# Designing a minibinder for an Isosphaeraceae protein

How can a pair of helices cover an oily patch while also satisfying the charges around it? This site, on a carboxypeptidase regulatory-like domain-containing protein from Isosphaeraceae, offers aromatic and aliphatic side chains on strands and helices, alongside loops that carry both acidic and basic groups.

The target sequence, possibly one domain of the protein: MSQSHRRFVRFLAWSAALIAPIAVSGCGDPDAPEIARVTGTVTRGGKPIPNLTVNFVPDEGRASWGITDDQGKYELEYNEDYKGAKVDHHMVYVIFNAGSIEGAISGQADGQGISAEDRQQIMQKYGNMDTTQLEVDVTEDPQVIDLKLD

The starting minibinder, 78 residues long: SLSQEEKKELVQTIKRLAQAKQEARQTAIQIIAQLQRNAGEGKTGNDERLKKELVKAYKDKLKFQKERRRALNELKDN

Co-folded model of the target and the binder:
């Protein structure tokens, strides 16, 4: 009797406590790059853009990503074990988060509060890794990097 | 328990799986970006091929994530 109730609580706590215990984390790897924690706010015309995936692509090595919340705020993930981005110069490109692979396949974009014209211009300027107009430098830990998608 | 050489090999496998997962995720994100650009430009005629490639990239990402998680658990348990 004593263990059945704790399994439901374990389900909820499990999603919040998914911290790799990490014996193989980059902390013990002499070849691991320097990583800095990065947060920031994404805006266009001063208005926060929610539900946007931002991708920080360094000159060399692994990209980092984050998804903006309802206030347009993001925190970068480097991998399952660490938050942040490589200390490097980054090109930044974006997509509107579709919520699921099914949403992405159906072509449904959650663009509430953002006009079709604004989405088009955002994707034209910032939605291609090869041509994005966003460049940033990650230089210190922690770092706040606000992104203006005007 | 695992020998030191076996642990070293497992660490290298975990690193390779992490890289493969990352590449699959980057592929998926780039395809989604292309689909969103196509929709904005009204050029959706070849989106069916892109959608198939997106499904494959997503499945690959999940596969490598599962394999990496399994390898991490083996290292942790030994």
């Amino acid at each position: 009797m004593s263990q059945s109730h704790r399994r439901f609580v374990r389900f909820l706590a499990w999603s919040a406590a998914l911290i790799a215990p990490i014996a193989v984390s980059g902390c013990g790897d002499p070849d691991a790059p320097e990583i800095a924690r990065v947060t920031g706010t994404v805006t266009r015309g001063g208005k926060p853009i929610p539900n946007l995936t931002v991708n920080f692509v360094p000159d060399e090595g692994r990209a980092s990503w984050g998804i903006t919340d309802d206030q347009g705020k993001y925190e970068l993930e480097y991998n399952e074990d660490y938050k942040g981005a490589k200390v490097d110069h980054h090109m930044v490109y974006v997509i509107f988060n579709a919520g699921s692979i099914e949403g992405a396949i159906s072509g449904q974009a959650d663009g509430q509060g953002i006009s079709a014209e604004d989405r088009q211009q955002i994707m034209q300027k910032y939605g291609n890794m090869d041509t994005t107009q966003l460049e940033v430098d990650v230089t210190e830990d922690p770092q706040v990097i606000d992104l203006k998608l005007d | 328990s695992l020998s030191q050489e076996e642990k070293k090999e497992l660490v290298q496998t975990i690193k390779r799986l992490a890289q493969a997962k990352q590449e699959a995720r980057q592929t998926a994100i780039q395809i989604i970006a292309q689909l969103q650009r196509n929709a904005g430009e009204g050029k959706t005629g070849n989106d069916e091929r892109l959608k198939k490639e997106l499904v494959k990239a997503y499945k690959d990402k999940l596969k490598f994530q599962k394999e990496r998680r399994r390898a991490l658990n083996e290292l942790k348990d030994n």

All structures and binding effects described here are computed, and none has been measured. Each candidate mutates the running best, which at first is the starting design.

1. What do A39R and L72N do together? Prediction: a large gain in binding. Binder Ala39, on helix 1, has no lasting contact, whereas arginine hydrogen-bonds to the target backbone at Ala104 and Ile105, rests against Gly107 and forms a salt bridge with Asp110. The binder shifts, and its Gln36 also engages target Asp110. Position 72, on helix 2, stays unengaged, so arginine is the likelier cause, though it is not tested alone. Both mutations carry forward.

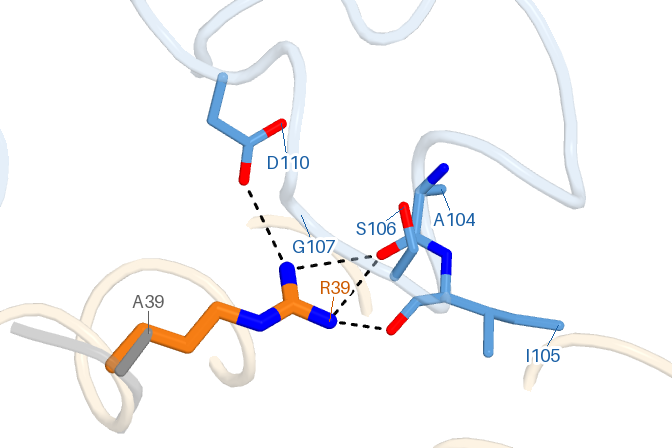
A39R with target Ala104, Ile105, Ser106, Gly107 and Asp110, showing the old side chain in gray, the new in orange and target residues in blue. Here and below, any dashes link polar atoms that lie close in one sampled model; some don't hold up in repeat predictions, and the text doesn't count them.

2. How does Q30R, on helix 1, fare? Prediction: computed binding goes up. Glutamine and arginine alike only graze target Tyr93 and Met129, but binder Gln26 gains a hydrogen bond to target Asn55, so the benefit may be indirect. Q30R joins the running best.

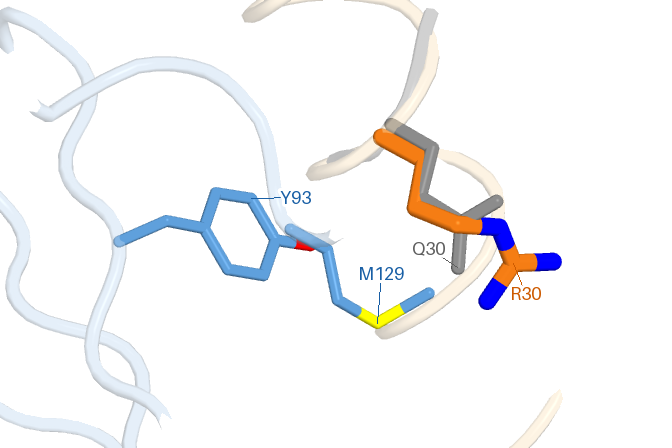
Q30R with target Tyr93 and Met129.

3. What about K51L, on helix 2? Prediction: the candidate is less likely to bind, by the model. Leucine lies against target Ile105 just as lysine does, while binder Arg39 loses touch with target Gly107. A shorter, uncharged side chain may support this region less well, despite its oily neighbor. Lys51 stays.

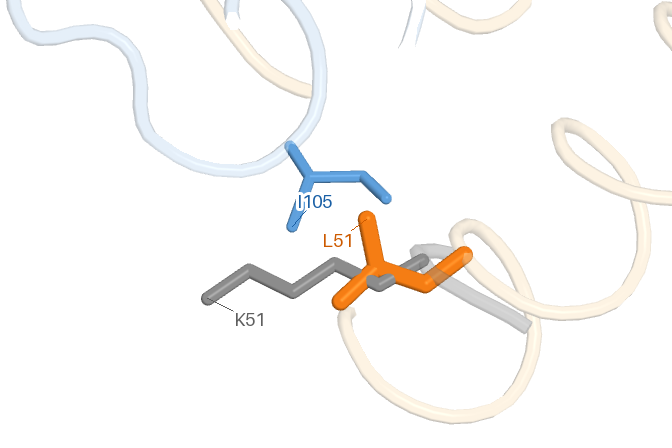
K51L with target Ile105.

4. What follows from A18D and I29F, both on helix 1? Prediction: a gain in computed binding. Binder Ala18 hardly reaches target Arg62, but aspartate forms a salt bridge with it. Binder Ile29 contacts target Asn55, Tyr93 and Ile95; the broader phenylalanine ring gives up Tyr93 and adds Thr53 and Trp65. Binder Gln26 leaves target Ala63. Charge pairing, fuller coverage of the strands or both could be responsible, and both mutations are kept.

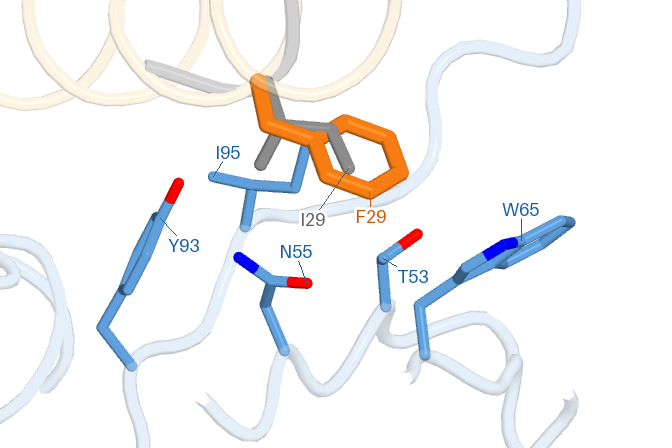
I29F with target Thr53, Asn55, Trp65, Tyr93 and Ile95.

5. Where do G40A and N72R lead? Prediction: computed binding holds level. On helix 1, alanine settles against target Gln120, which glycine only brushes. On helix 2, the previously idle position 72 pairs with target Asp81. These added contacts bring no evident benefit, and neither mutation is kept.

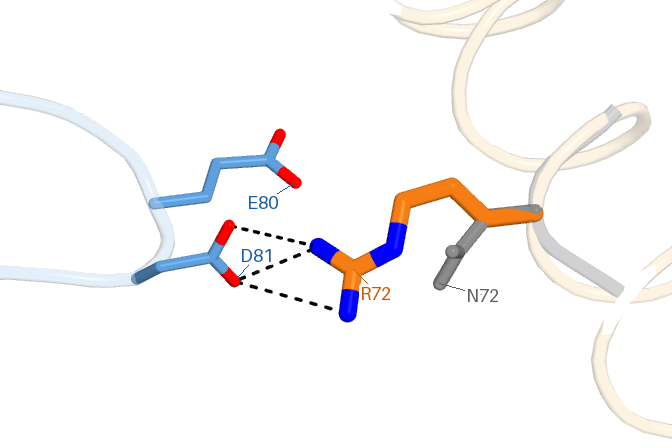
N72R with target Glu80 and Asp81.

6. And N72R combined with K61F? Prediction: essentially no change. Neither helix 2 position holds a contact before or after, suggesting that the Arg72 salt bridge in candidate 5 is unreliable. The running best stands.

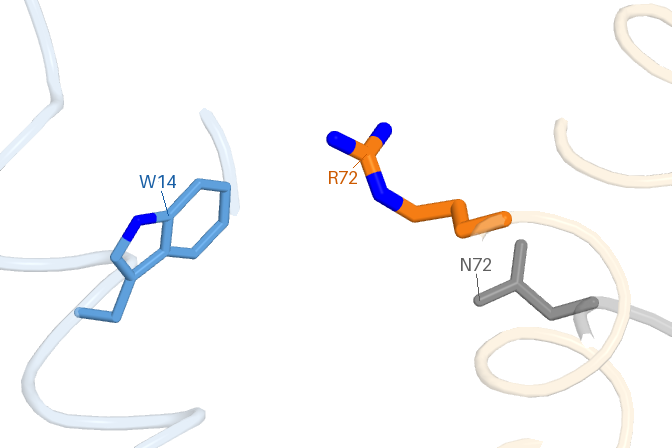
N72R with target Trp14.

7. What is the effect of K15R? Prediction: binding is about as likely as before. This helix 1 swap preserves the positive charge, and neither side chain steadily engages the target. Lys15 remains.

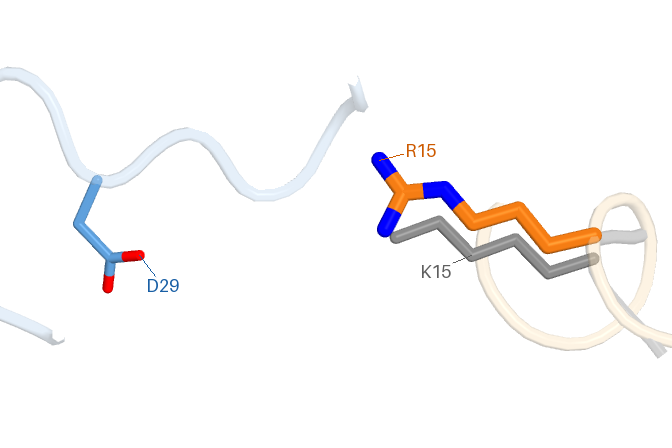
K15R with target Asp29.

8. What happens with R25Q and R68F, one on each helix? Prediction: computed binding goes down sharply. Binder Arg25 lies against target Trp65, and binder Arg68 forms salt bridges with target Glu80 and Asp81. After mutation the binder repositions, with glutamine on target Ile95 and phenylalanine lacking a partner. Binder Gln22, Phe29 and Ala33 lose contacts with target Ala63, Asn55 and Tyr93, respectively. Removing both arginines at once may unsettle the whole arrangement. The pair is dropped.

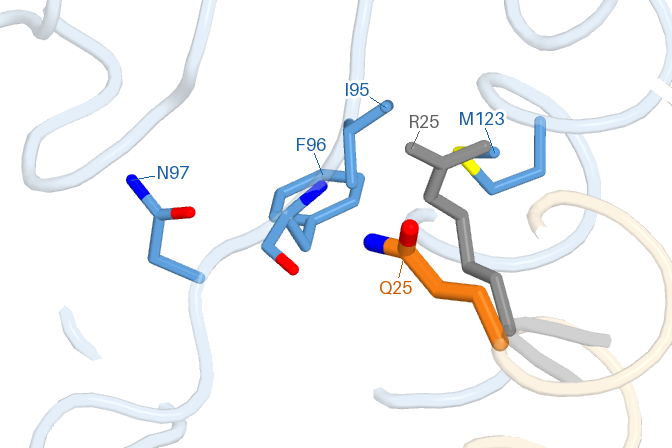
R25Q, with the old binder laid onto the new pose, and target Ile95, Phe96, Asn97 and Met123.

9. How does R68F do alongside R70D? Prediction: no appreciable change. The binder moves, and its Phe68 leans on target Glu80 in place of the salt bridges. Position 70, also on helix 2, has no stable contact either way. Those bridges seem dispensable here, but the running best is retained.

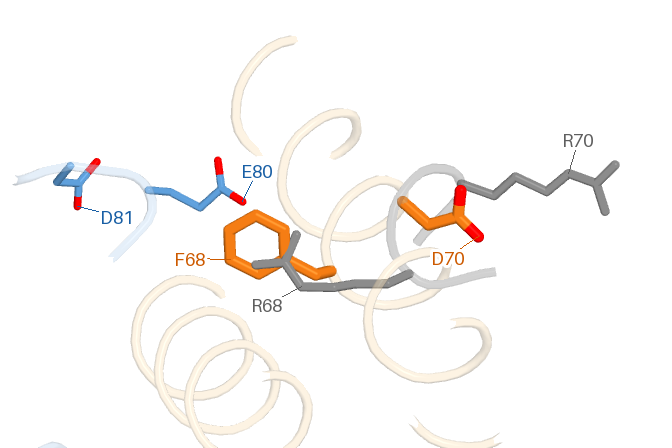
R68F and R70D with target Glu80 and Asp81.

10. What if R25Q comes with V55R? Prediction: computed binding stays about the same. Binder Gln25 keeps the contact with target Trp65 and removes a positive charge near target Arg62. On helix 2, arginine rests on target Ile105, where valine only skims Ile101 and Ile105. Binder Gln22 gains a hydrogen bond to target Arg62, and binder Gln26 meets target Ala63. Neither mutation is kept, but the loss in candidate 8 now looks like a combined effect.

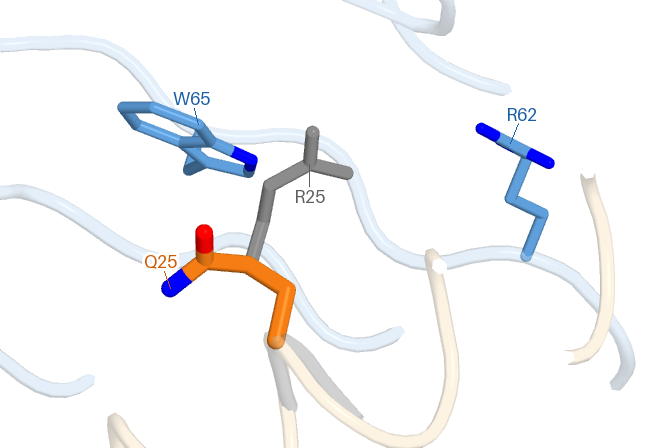
R25Q with target Arg62 and Trp65.

11. What comes of R37W and Y58L? Prediction: a loss of binding. On helix 1, tryptophan still touches target Met123 and Asn128 and adds Gln124, but forfeits arginine's hydrogen bond to the Gly127 backbone. On helix 2, leucine scarcely reaches target Ile101, which tyrosine covers. Binder Leu35 and Gln36 find new contacts, yet Gln36 releases target Asp110, and binder Arg39 loses its bond to target Ala104. Either mutation could be responsible, and both are discarded.

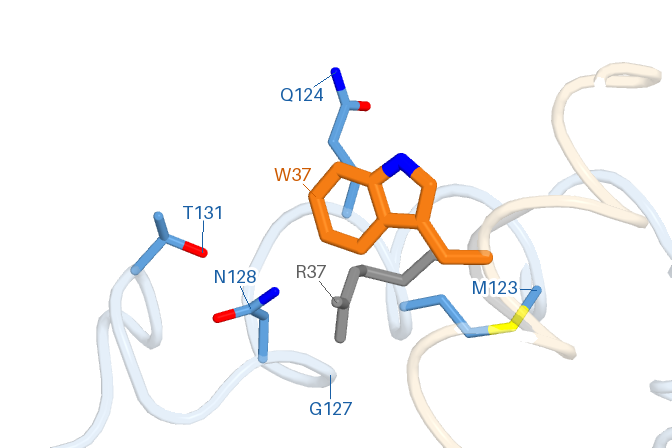
R37W with target Met123, Gln124, Gly127, Asn128 and Thr131.

12. How about V55R with N73Q, both on helix 2? Prediction: neither gain nor loss. Arginine again sits more fully on target Ile105 than valine does, to no apparent advantage, while position 73 remains without a partner. The running best is unchanged.

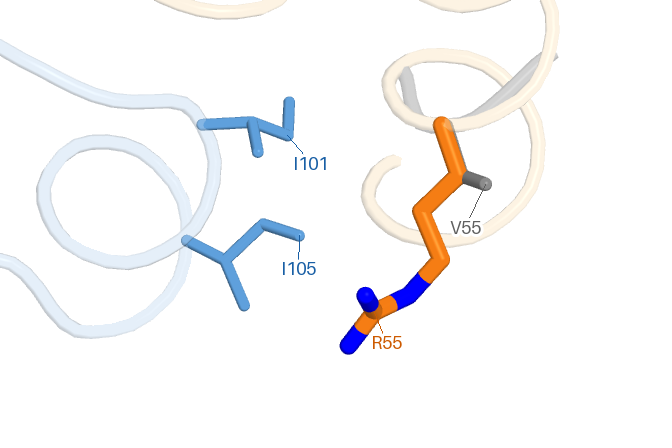
V55R with target Ile101 and Ile105.

13. What does pairing K61F with R68F do? Prediction: computed binding holds steady. Binder position 61 stays unengaged, and Phe68 again trades arginine's salt bridges for simple contact with target Glu80. This echoes candidate 9, and neither mutation is adopted.

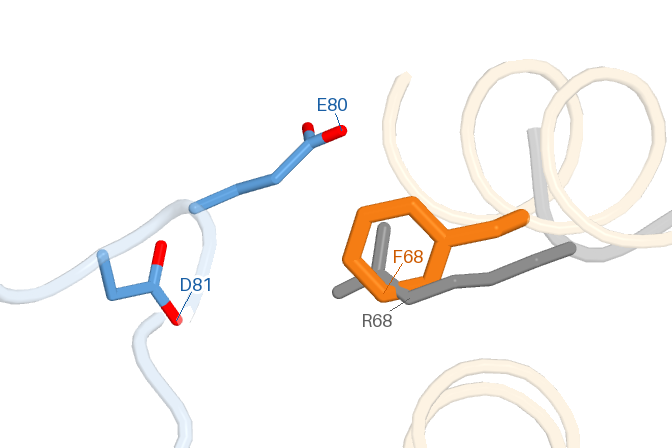
R68F with target Glu80 and Asp81.

14. What does the charge reversal K21E bring? Prediction: little difference in binding. Helix 1 loses its salt bridge to target Glu80, and the new glutamate finds no partner. Binder Arg69 pairs with that target residue instead, which may compensate. Lys21 stays.

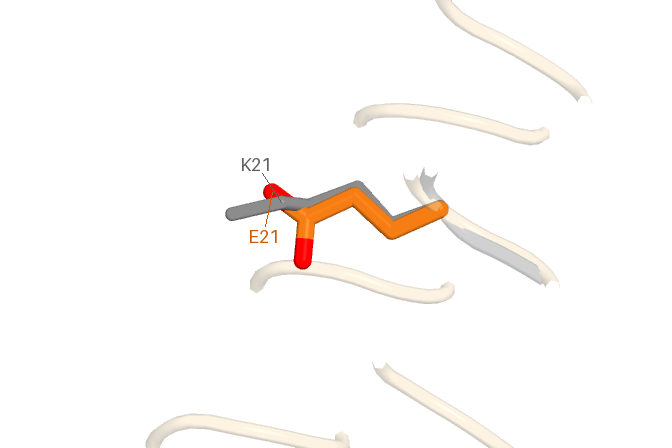
K21E, with the old binder laid onto the new pose and no target residue close enough to draw.

15. How do Q4P and Q26E, on helix 1, turn out? Prediction: the candidate is about equally likely to bind. Position 4 has no lasting contact in either form. Position 26 exchanges a hydrogen bond to target Asn55 for one to the Ala63 backbone, and binder Gln22 gains one to target Arg62. The trade appears even, and neither mutation carries forward.

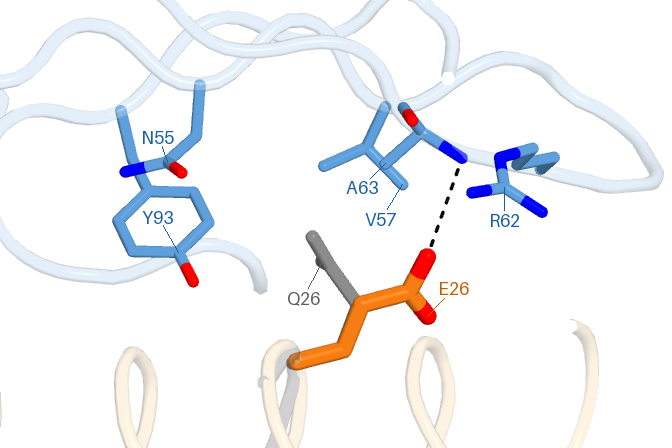
Q26E with target Asn55, Val57, Arg62, Ala63 and Tyr93.

16. What results from A33K and R68P? Prediction: a large loss of binding. In the running best, Ala33 on helix 1 nestles against target Tyr93, and Arg68 on helix 2 pairs with target Glu80 and Asp81. The candidate cannot be placed reliably, so its contacts are unknown. Lysine may crowd a tight spot, proline may disrupt the helix, or both. The running best stands.

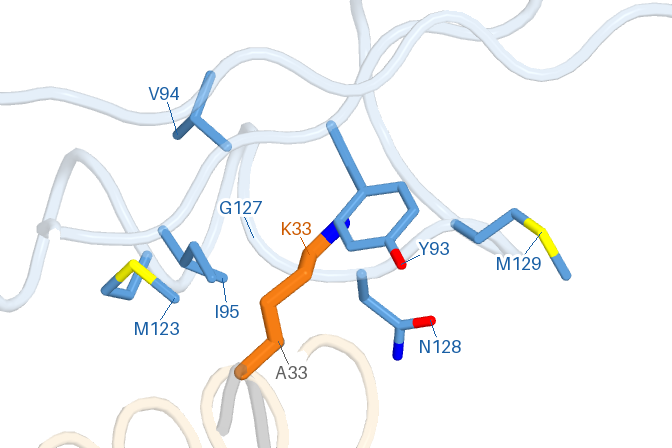
A33K, laid onto the earlier design's pose, with target Tyr93, Ile95, Met123 and Met129 among the residues drawn.

17. What about K51R? Prediction: no real change in binding. Arginine lies on target Ile105 as lysine does. Together with candidate 3, this suggests that a long, positive side chain suits the position. Lysine is retained.

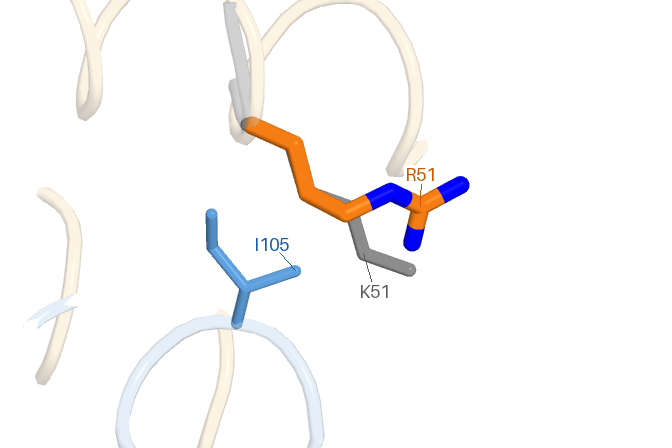
K51R with target Ile105.

18. How do Q22R and R25K, on helix 1, fare? Prediction: computed binding goes down. Binder position 22 still touches target Arg62, but now brings a like charge beside it and loses the hydrogen bond to the target's Ala63 backbone. Binder Lys25 keeps arginine's contact with target Trp65. Repulsion and the missing bond are plausible causes, though the mutations are not separated. Both are dropped.

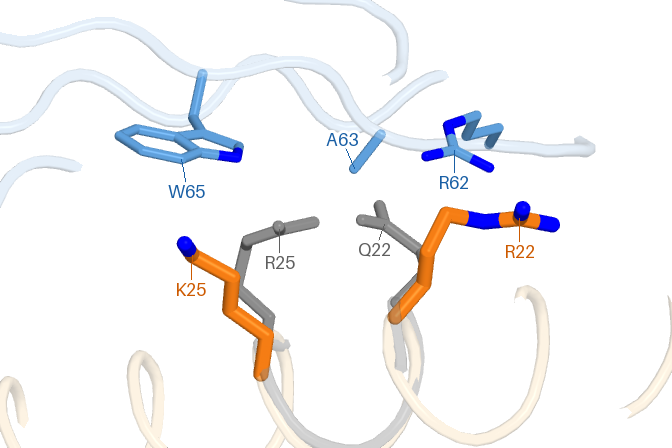
Q22R and R25K with target Arg62, Ala63 and Trp65.

The best design overall is candidate 4, which carries A18D, I29F, Q30R, A39R and L72N. Together these are predicted to boost binding greatly over the start, with a confidently modelled interface.

Its sequence: SLSQEEKKELVQTIKRLDQAKQEARQTAFRIIAQLQRNRGEGKTGNDERLKKELVKAYKDKLKFQKERRRANNELKDN

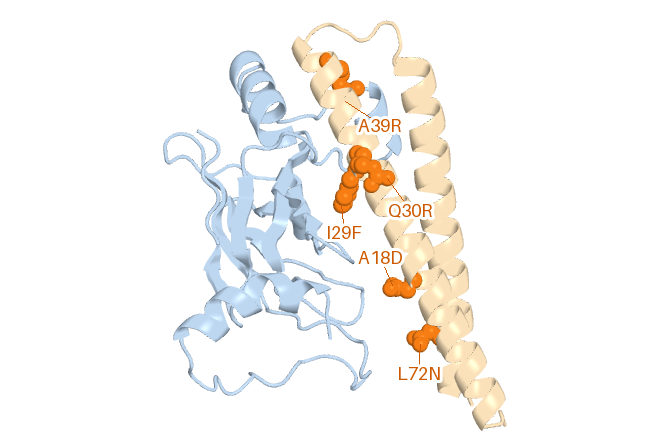
The final complex, with the target in pale blue, the binder in pale orange and side chains that differ from the start as orange spheres.

What does this target want from a binder? The predictions favor a hydrophobic center on helix 1, where Phe29, Ile32 and a small Ala33 cover the target strands around Trp65, Tyr93 and Ile95. Long polar side chains sit at one end, with binder Gln36, Arg37 and Arg39 bonding to target backbone and Arg39 also pairing with target Asp110. At the other end, an acidic Asp18 and a neutral Gln22 on the binder suit target Arg62. On helix 2, Leu54 and Tyr58 cover target Ile101, while lysine or arginine at position 51 meets target Ile105.

The predictions disfavor leucine at binder position 51 and replacing Arg25 and Arg68 together, although each can be replaced in other pairings. They also disfavor Q22R with R25K, R37W with Y58L, and especially A33K with R68P. Extra contacts at binder positions 40, 55 and 72 bring no predicted gain in the combinations tried.